# A nanobody at the surface of molybdopterin synthase

Our target is the bacterial molybdopterin synthase catalytic subunit.

Here is its sequence: MDITLTLAELKKKPGFADNVGMVLVHNGVVRGWSRKDHAPVTSVRVTPDRARMDAICRELEARPGIFCILAEAVEGECRPGDDLLFLVVAGDIRENVKAVFAELLDRIKAEAVIKQECTA

And here is the starting nanobody: EVQLVESGGRLVRTGGSLRLSCAASGSISSIKRTGWFRQAPGKEREVVALILFGSGYLWHADFVKGRFTISRDNAKNTVYLQMNSLKPEDTAVYYCAADVDNDYYEYWGQGTQVTVSS

Backbone model:
Amino acid sequence: MDITLTLAELKKKPGFADNVGMVLVHNGVVRGWSRKDHAPVTSVRVTPDRARMDAICRELEARPGIFCILAEAVEGECRPGDDLLFLVVAGDIRENVKAVFAELLDRIKAEAVIKQECTA
Amino acid sequence: EVQLVESGGRLVRTGGSLRLSCAASGSISSIKRTGWFRQAPGKEREVVALILFGSGYLWHADFVKGRFTISRDNAKNTVYLQMNSLKPEDTAVYYCAADVDNDYYEYWGQGTQVTVSS
Repeated sequence: MDITLTLAELKKKPGFADNVGMVLVHNGVVRGWSRKDHAPVTSVRVTPDRARMDAICRELEARPGIFCILAEAVEGECRPGDDLLFLVVAGDIRENVKAVFAELLDRIKAEAVIKQECTA
Repeated sequence: EVQLVESGGRLVRTGGSLRLSCAASGSISSIKRTGWFRQAPGKEREVVALILFGSGYLWHADFVKGRFTISRDNAKNTVYLQMNSLKPEDTAVYYCAADVDNDYYEYWGQGTQVTVSS
């Protein structure tokens, strides 16, 4: 996902100007060290459950004030500094958007993204 | 700290069935999800199935869909992989792994060998 291009296309959607006052973006990036033991990370293998991601996105798009939700996860091998996850929530006001964004992020990480670290 | 011990791997013929077990001990209340992974000689480790402990949601990789089933016995702190209609391509070391923070699988068992003969 090219986030600059994605935001440009989002702004062209019918109803955007009337309904969207906030867009939040999450850009998950591979960190160079492991949270478990601070060991150097050489790579991360990502397996997305795309059906589960889509289901979560459709569920949360039905919440009050949400215009649209986009999600994309990389599949395969990533190295430190590489992008592995993009989440976009567009909606009317920050109270609605922040709440849904927090739930989306937690649920996608818990339910739809499988990551395997490889260390030295 | 979590310890995982796999068991049940053995030699079976094509078309056969086998159930793998993953017994967990230690800080088991911290486990958020458990998955089965496999690694064939010369190949990369790949995810086979997972179970989310909170919701009970199950996921299976496409290459085992309809043949393998992950399940959990909470009373025994054990996760299973039921493997049916086994093929020679299923020959691998099978690992269970646990995730305690919804980020990466931090704890791994030693693996159990499954060999499917033609």

Every structure and every change in binding I describe comes from computation, with nothing measured at the bench.

## The CDR3 loop

Let's begin with Y104D, numbering sequentially along each chain. The binder's Y104, in CDR3, lies against target K115 and E117. When we model this replacement, the complex is destabilized relative to the parent, by which I mean the best design so far. The mutant has no reliable predicted position on the target. Aspartate gives up the ring and may also be repelled by target E117. We keep the parent.

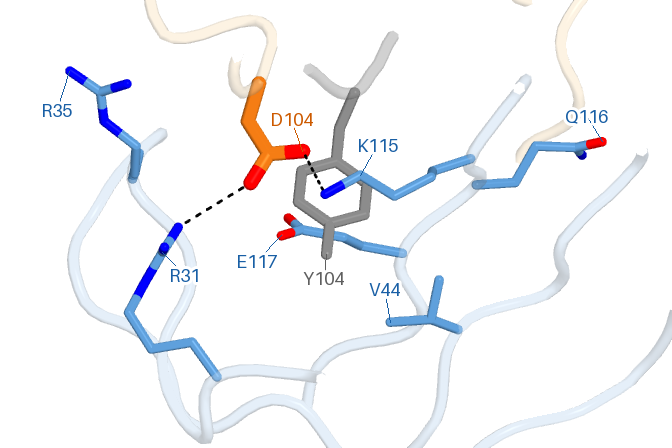
Y104D is shown near target K115 and E117, with the old side chain gray, the new one orange and target residues blue. Only one of the repeated predictions is pictured each time, with dashes for its possible hydrogen bonds; the text follows the consensus of the predictions, so the two can differ.

Next door, D103N neutralizes a binder aspartate that forms salt bridges with target R35 and K115. The prediction is that this makes the nanobody bind worse, and its new contacts are uncertain. Asparagine has nearly the shape of aspartate, so the charge is probably what counts among these basic side chains.

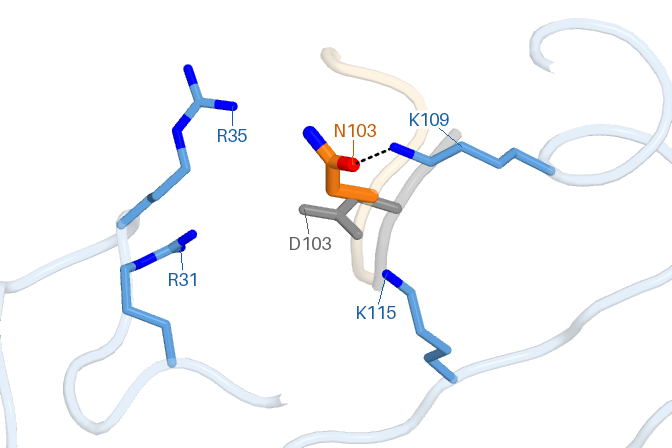
D103N appears with target R31, R35, K109 and K115.

One step back along the loop, N102Y puts an aromatic ring where asparagine rests on target A110. With it, the binder is expected to grip less well. We get no trustworthy placement, but tyrosine may be too bulky this close to the target's helix.

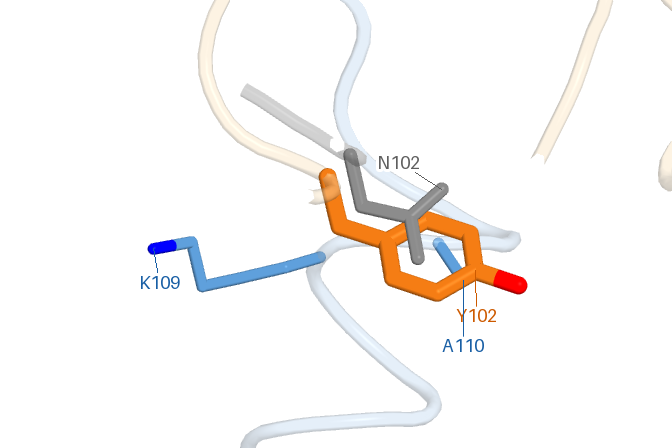
N102Y is drawn beside target K109 and A110.

## CDR2 and CDR3

Now take L52D+Y57V, both in CDR2. The binder's L52 leans on target E111, while its Y57 hydrogen-bonds to target D49 and lies against target R52. For this mutant, we'd expect weaker binding than the parent's. Its geometry is unresolved, and we can't separate the replacements. Aspartate could repel target E111, and valine cannot supply tyrosine's hydrogen bond.

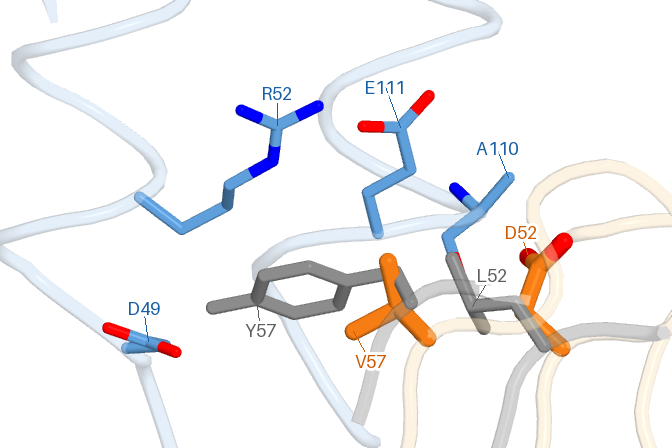
L52D+Y57V is shown with target D49, R52, A110 and E111.

L52Y changes only that leucine beside target E111, this time to something larger. Upon this replacement, the complex is predicted to form less readily. No dependable arrangement emerges, so my suggestion that the ring crowds the target's helix is only an inference.

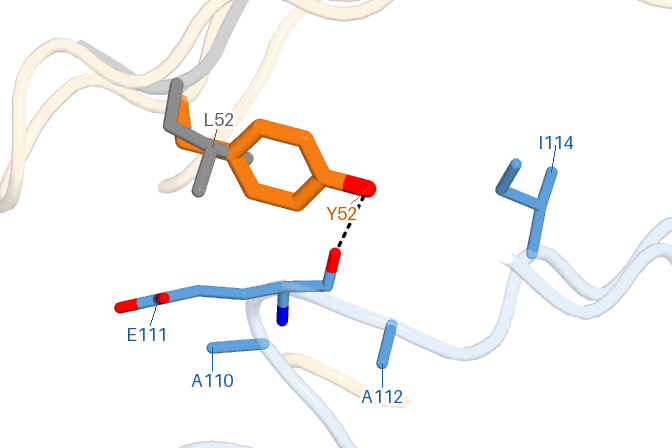
L52Y appears with target A110, E111, A112 and I114.

Back in CDR3, Y105R replaces a tyrosine that only grazes target I114 and K115. Compared with the parent, it produces looser computed binding. We can't say where the arginine settles, but a positive charge plausibly makes a poor neighbor for an isoleucine and a lysine.

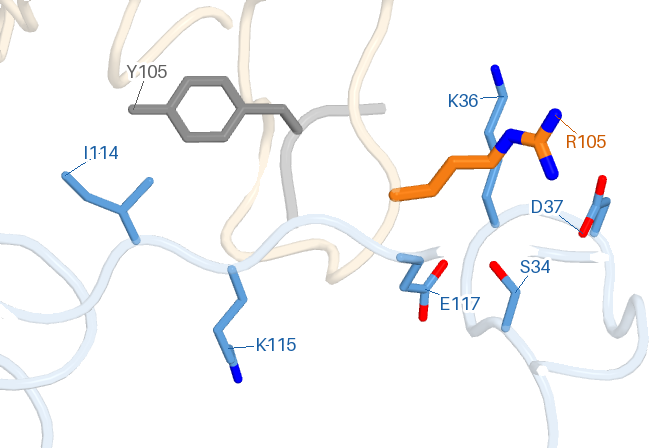
Y105R is laid onto the parent's pose near target K36, I114 and K115.

L52K+Y107F touches both loops. The binder's L52 contacts target E111, while its Y107 has no lasting contact with the target. When the pair is modeled, the complex is less stable, with no clear docking geometry. You might expect lysine to suit a nearby glutamate, but perhaps it fits poorly here. We also can't exclude a cost from Y107F.

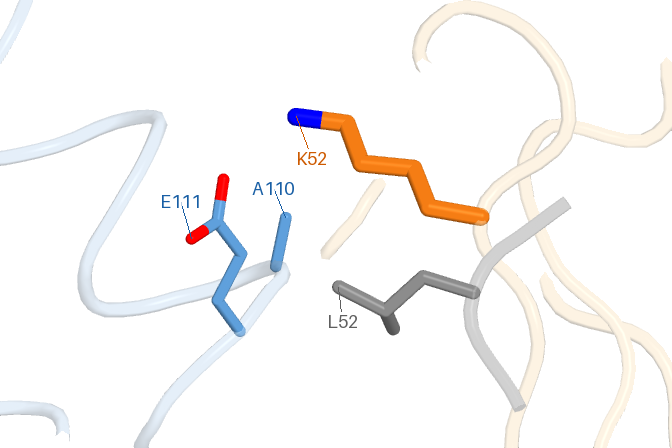
L52K is drawn with target A110 and E111.

What about N102D, which gives the CDR3 residue against target A110 a charge while keeping its size? This makes the nanobody a worse binder in the prediction. The new contacts can't be assigned, but size alone seems insufficient, and the neutral amide itself may matter.

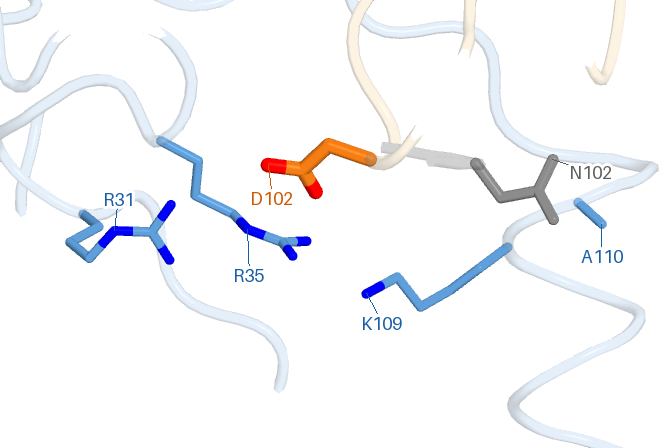
N102D is overlaid on the parent's pose with target R31, R35, K109 and A110.

In CDR2, Y57E replaces the tyrosine that hydrogen-bonds to target D49 and rests on target R52. With glutamate there, the modeled grip is poorer, and the binder's placement is uncertain. Any attraction to target R52 is probably outweighed by losing the ring and bringing an acid toward target D49.

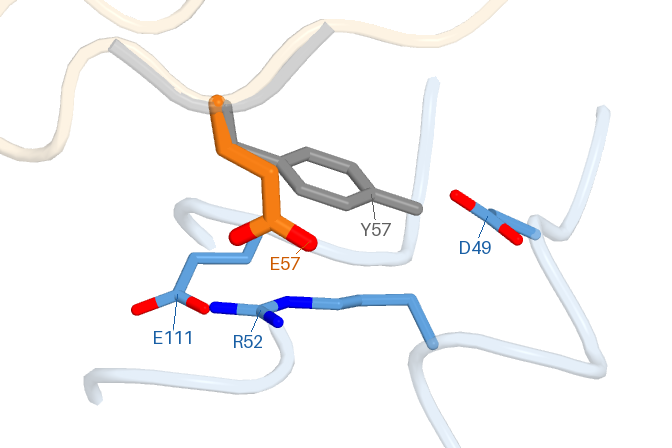
Y57E is superimposed on the parent's pose beside target D49, R52 and E111.

## CDR1 and CDR3

I28V shortens a CDR1 residue that makes no consistent contact with the target. We'd expect this mutant to bind about on par with the parent. Valine doesn't engage the target either, which likely explains the indifference. The starting design remains our parent.

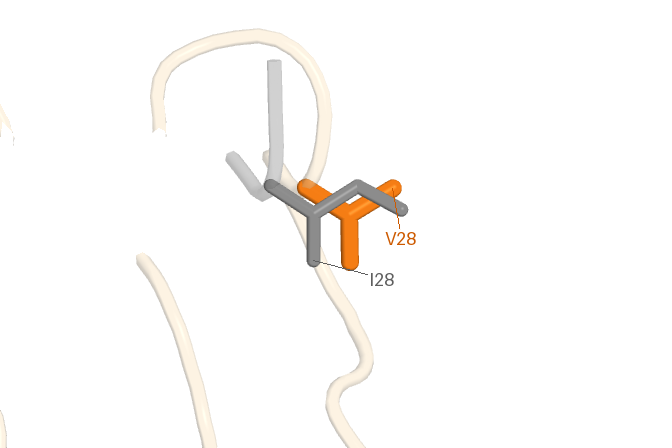
I28V is shown with no target residue close enough to draw.

E106D shortens a CDR3 residue that lies against target K36 and makes a backbone hydrogen bond to it. Upon this replacement, the complex is predicted to form more readily. Aspartate keeps the same contacts, so they don't explain the gain, though a shorter side chain may cost less to hold still. We carry E106D forward in the new parent.

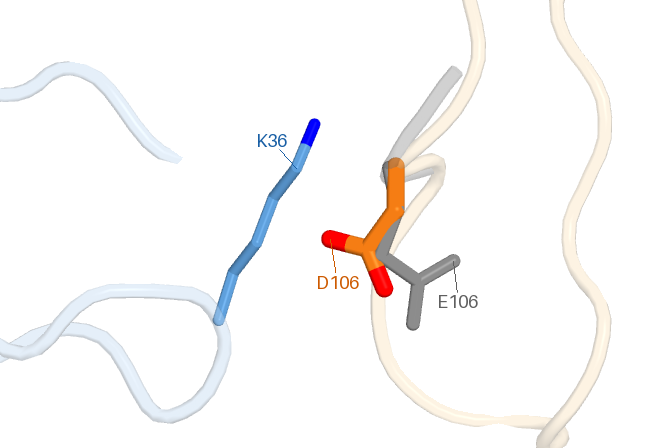
E106D appears next to target K36.

Now consider R33E+N102S. The binder's R33, in CDR1, hydrogen-bonds to the backbone of target A110 and V113, and its N102 also touches that alanine. Compared with the parent, the pair produces far looser predicted binding. No convincing complex emerges. Glutamate cannot donate hydrogen bonds to backbone carbonyls as arginine does, which is a likely cause, although serine may share the blame.

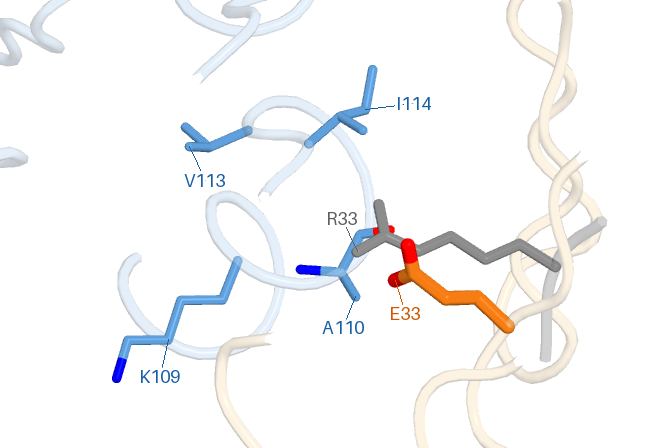
R33E is drawn with target K109, A110, V113 and I114.

R33I changes the arginine alone, offering a hydrophobic side chain to the backbone of target A110 and V113. When we model it, the complex is greatly destabilized, and the binder can't be placed reliably. So a large loss needs no charge reversal. Removing arginine's reach and hydrogen bonds appears to be enough.

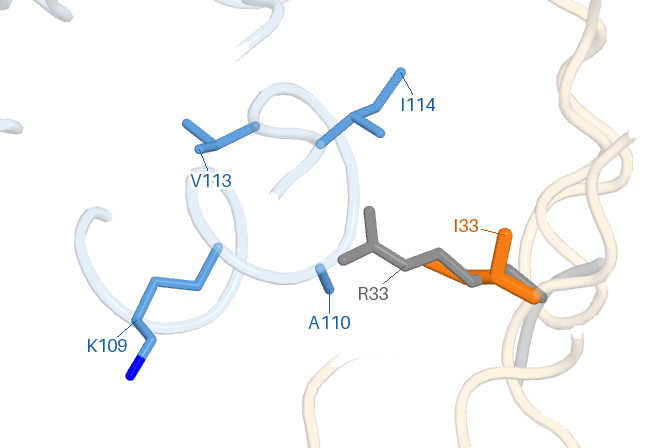
R33I is laid onto the parent's pose near target A110 and V113.

N102V tries a compact hydrophobic residue where the CDR3 asparagine meets target A110. By our prediction, it makes the nanobody bind worse, leaving the contacts undetermined. Tyrosine, aspartate and valine have each fallen short on their own, suggesting that this spot prefers asparagine's combination of shape and neutral polarity.

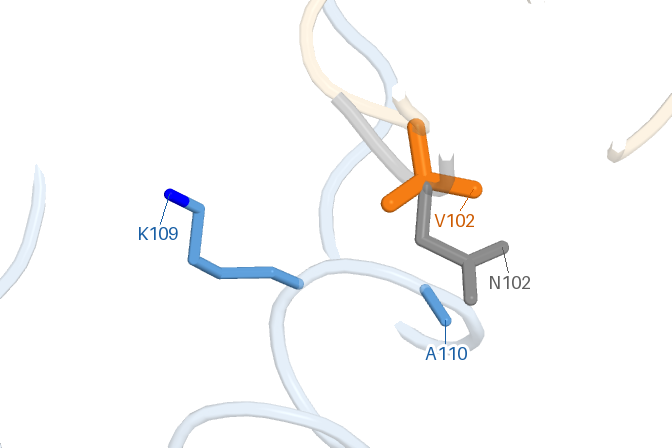
N102V is shown beside target K109 and A110.

Y105F removes the hydroxyl from a CDR3 ring that, in the current parent, sits against target I114. With it, the binder is expected to grip better. Phenylalanine keeps that contact, and the binder's D101 regains a salt bridge to target R35 that the starting design had. A less polar ring may suit the isoleucine and let the loop settle differently. Y105F joins E106D in the parent.

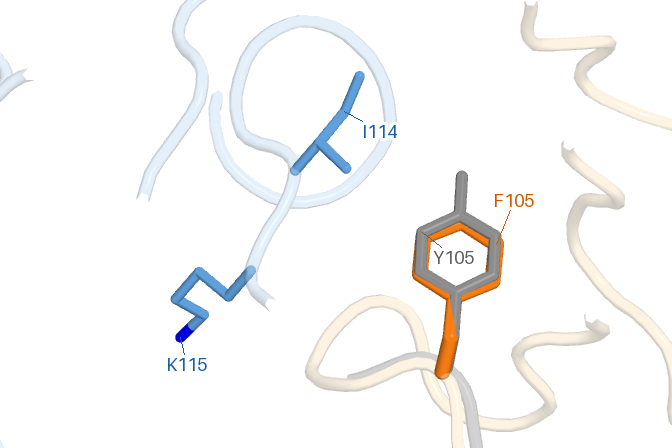
Y105F appears with target I114 and K115.

In CDR1, T34I replaces a threonine with no sustained target contact. For this mutant, we'd expect stronger binding than the parent's. Isoleucine makes no sustained contact either, and the binder's F37 and F105 actually lose their packing against target I114. The contacts don't account for the result, and better packing within the nanobody is only a guess. We keep T34I.

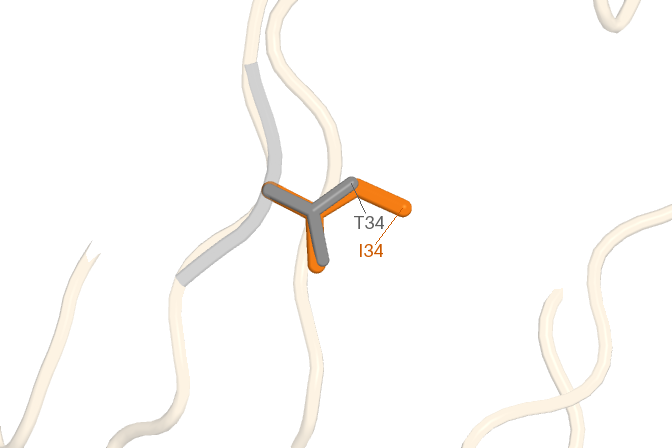
T34I is shown without target residues, none being near enough to draw.

R33Q puts a neutral hydrogen-bond donor in place of the arginine that holds the backbone of target A110 and V113. Upon this replacement, the modeled complex forms far less readily, with no well-defined arrangement. Glutamate, isoleucine and glutamine all lack arginine's length and positively charged tip, so being polar is apparently not enough.

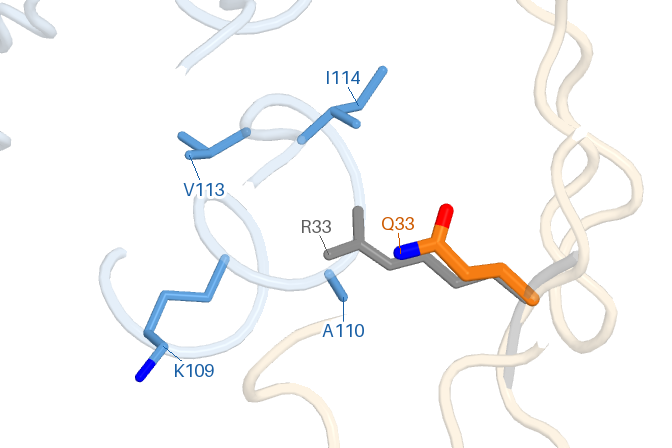
R33Q is overlaid on the parent's pose with target K109, A110, V113 and I114.

## The target's helix and adjoining strand

L52T+Y104T puts threonine into both CDR2 and CDR3. In the parent, L52 rests on target E111, and Y104 lies against target V44, K115 and E117. Compared with that parent, the pair produces tighter predicted binding, and we keep both.

The binder's T52 now hydrogen-bonds to the backbone of target A110 and nestles against target A110 and E111. Its T104 hydrogen-bonds to the backbone of target K115 while still touching target K115 and E117. Elsewhere, binder R33 gains a hydrogen bond to the backbone of target K109 and packing against target A110, and binder S55 gains a hydrogen bond to target E111. Binder D103 loses its salt bridge to target R35.

A small, neutral residue with a hydroxyl may approach the backbone in a way that the charged or bulky replacements at these positions could not. Neither threonine is tested alone, however, so the credit belongs to the pair.

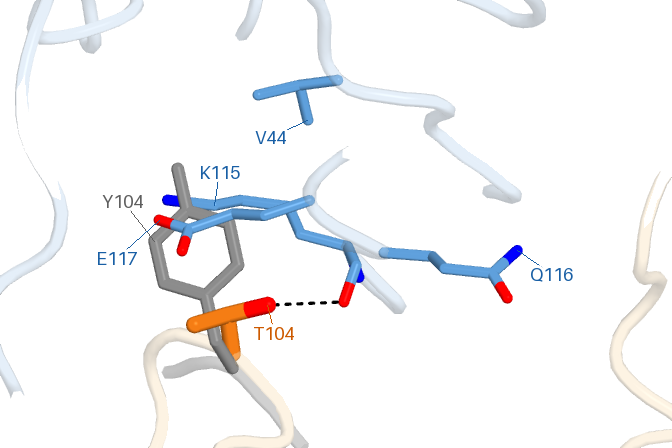
Y104T is drawn with target V44, K115, Q116 and E117.

## The whole interface

Our best design is T34I+L52T+Y104T+Y105F+E106D. Its interface is modeled with confidence, and it is predicted to bind far better than the start.

Here is its sequence: EVQLVESGGRLVRTGGSLRLSCAASGSISSIKRIGWFRQAPGKEREVVALITFGSGYLWHADFVKGRFTISRDNAKNTVYLQMNSLKPEDTAVYYCAADVDNDTFDYWGQGTQVTVSS

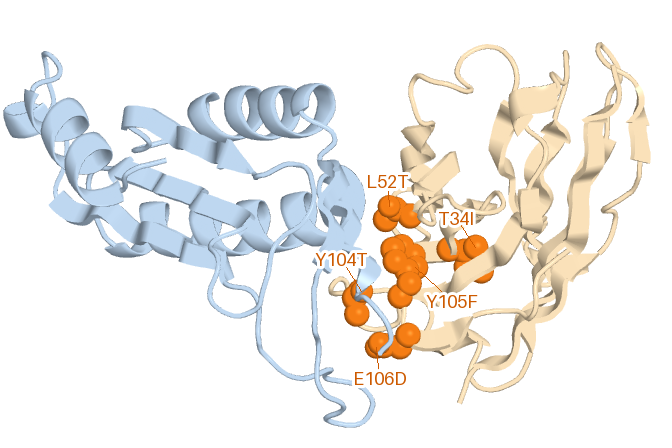
The final complex shows the target in pale blue and the binder in pale orange, with side chains that differ from the start as orange spheres.

So what does this target want? Above all, the predictions favor arginine at binder position 33, reaching the backbone of target K109, A110 and V113. They also favor the threonine pair at binder positions 52 and 104, which again engages the target's backbone.

In CDR3, they favor asparagine at 102 and a negative charge at 103, which ends up paired with target R31, K109 and K115, while binder D101 takes target R35. They prefer phenylalanine at binder position 105, aspartate at 106 and, in CDR1, isoleucine at 34, for reasons the contacts leave partly or wholly open.

In CDR2, they favor keeping Y57 against target D49 and R52. The binder's V47, L50 and W59 cover target I114, and its E44 pairs with target R45, though no mutant tests those positions.

As for what to avoid, the predictions argue against giving up the binder's R33, neutralizing its D103 or disturbing its N102. They also disfavor a large ring at binder position 52, and possibly a charge there, along with an acid at 57 or 104 and arginine at 105. On this highly charged surface, an opposite charge nearby is not reason enough to add one to the binder.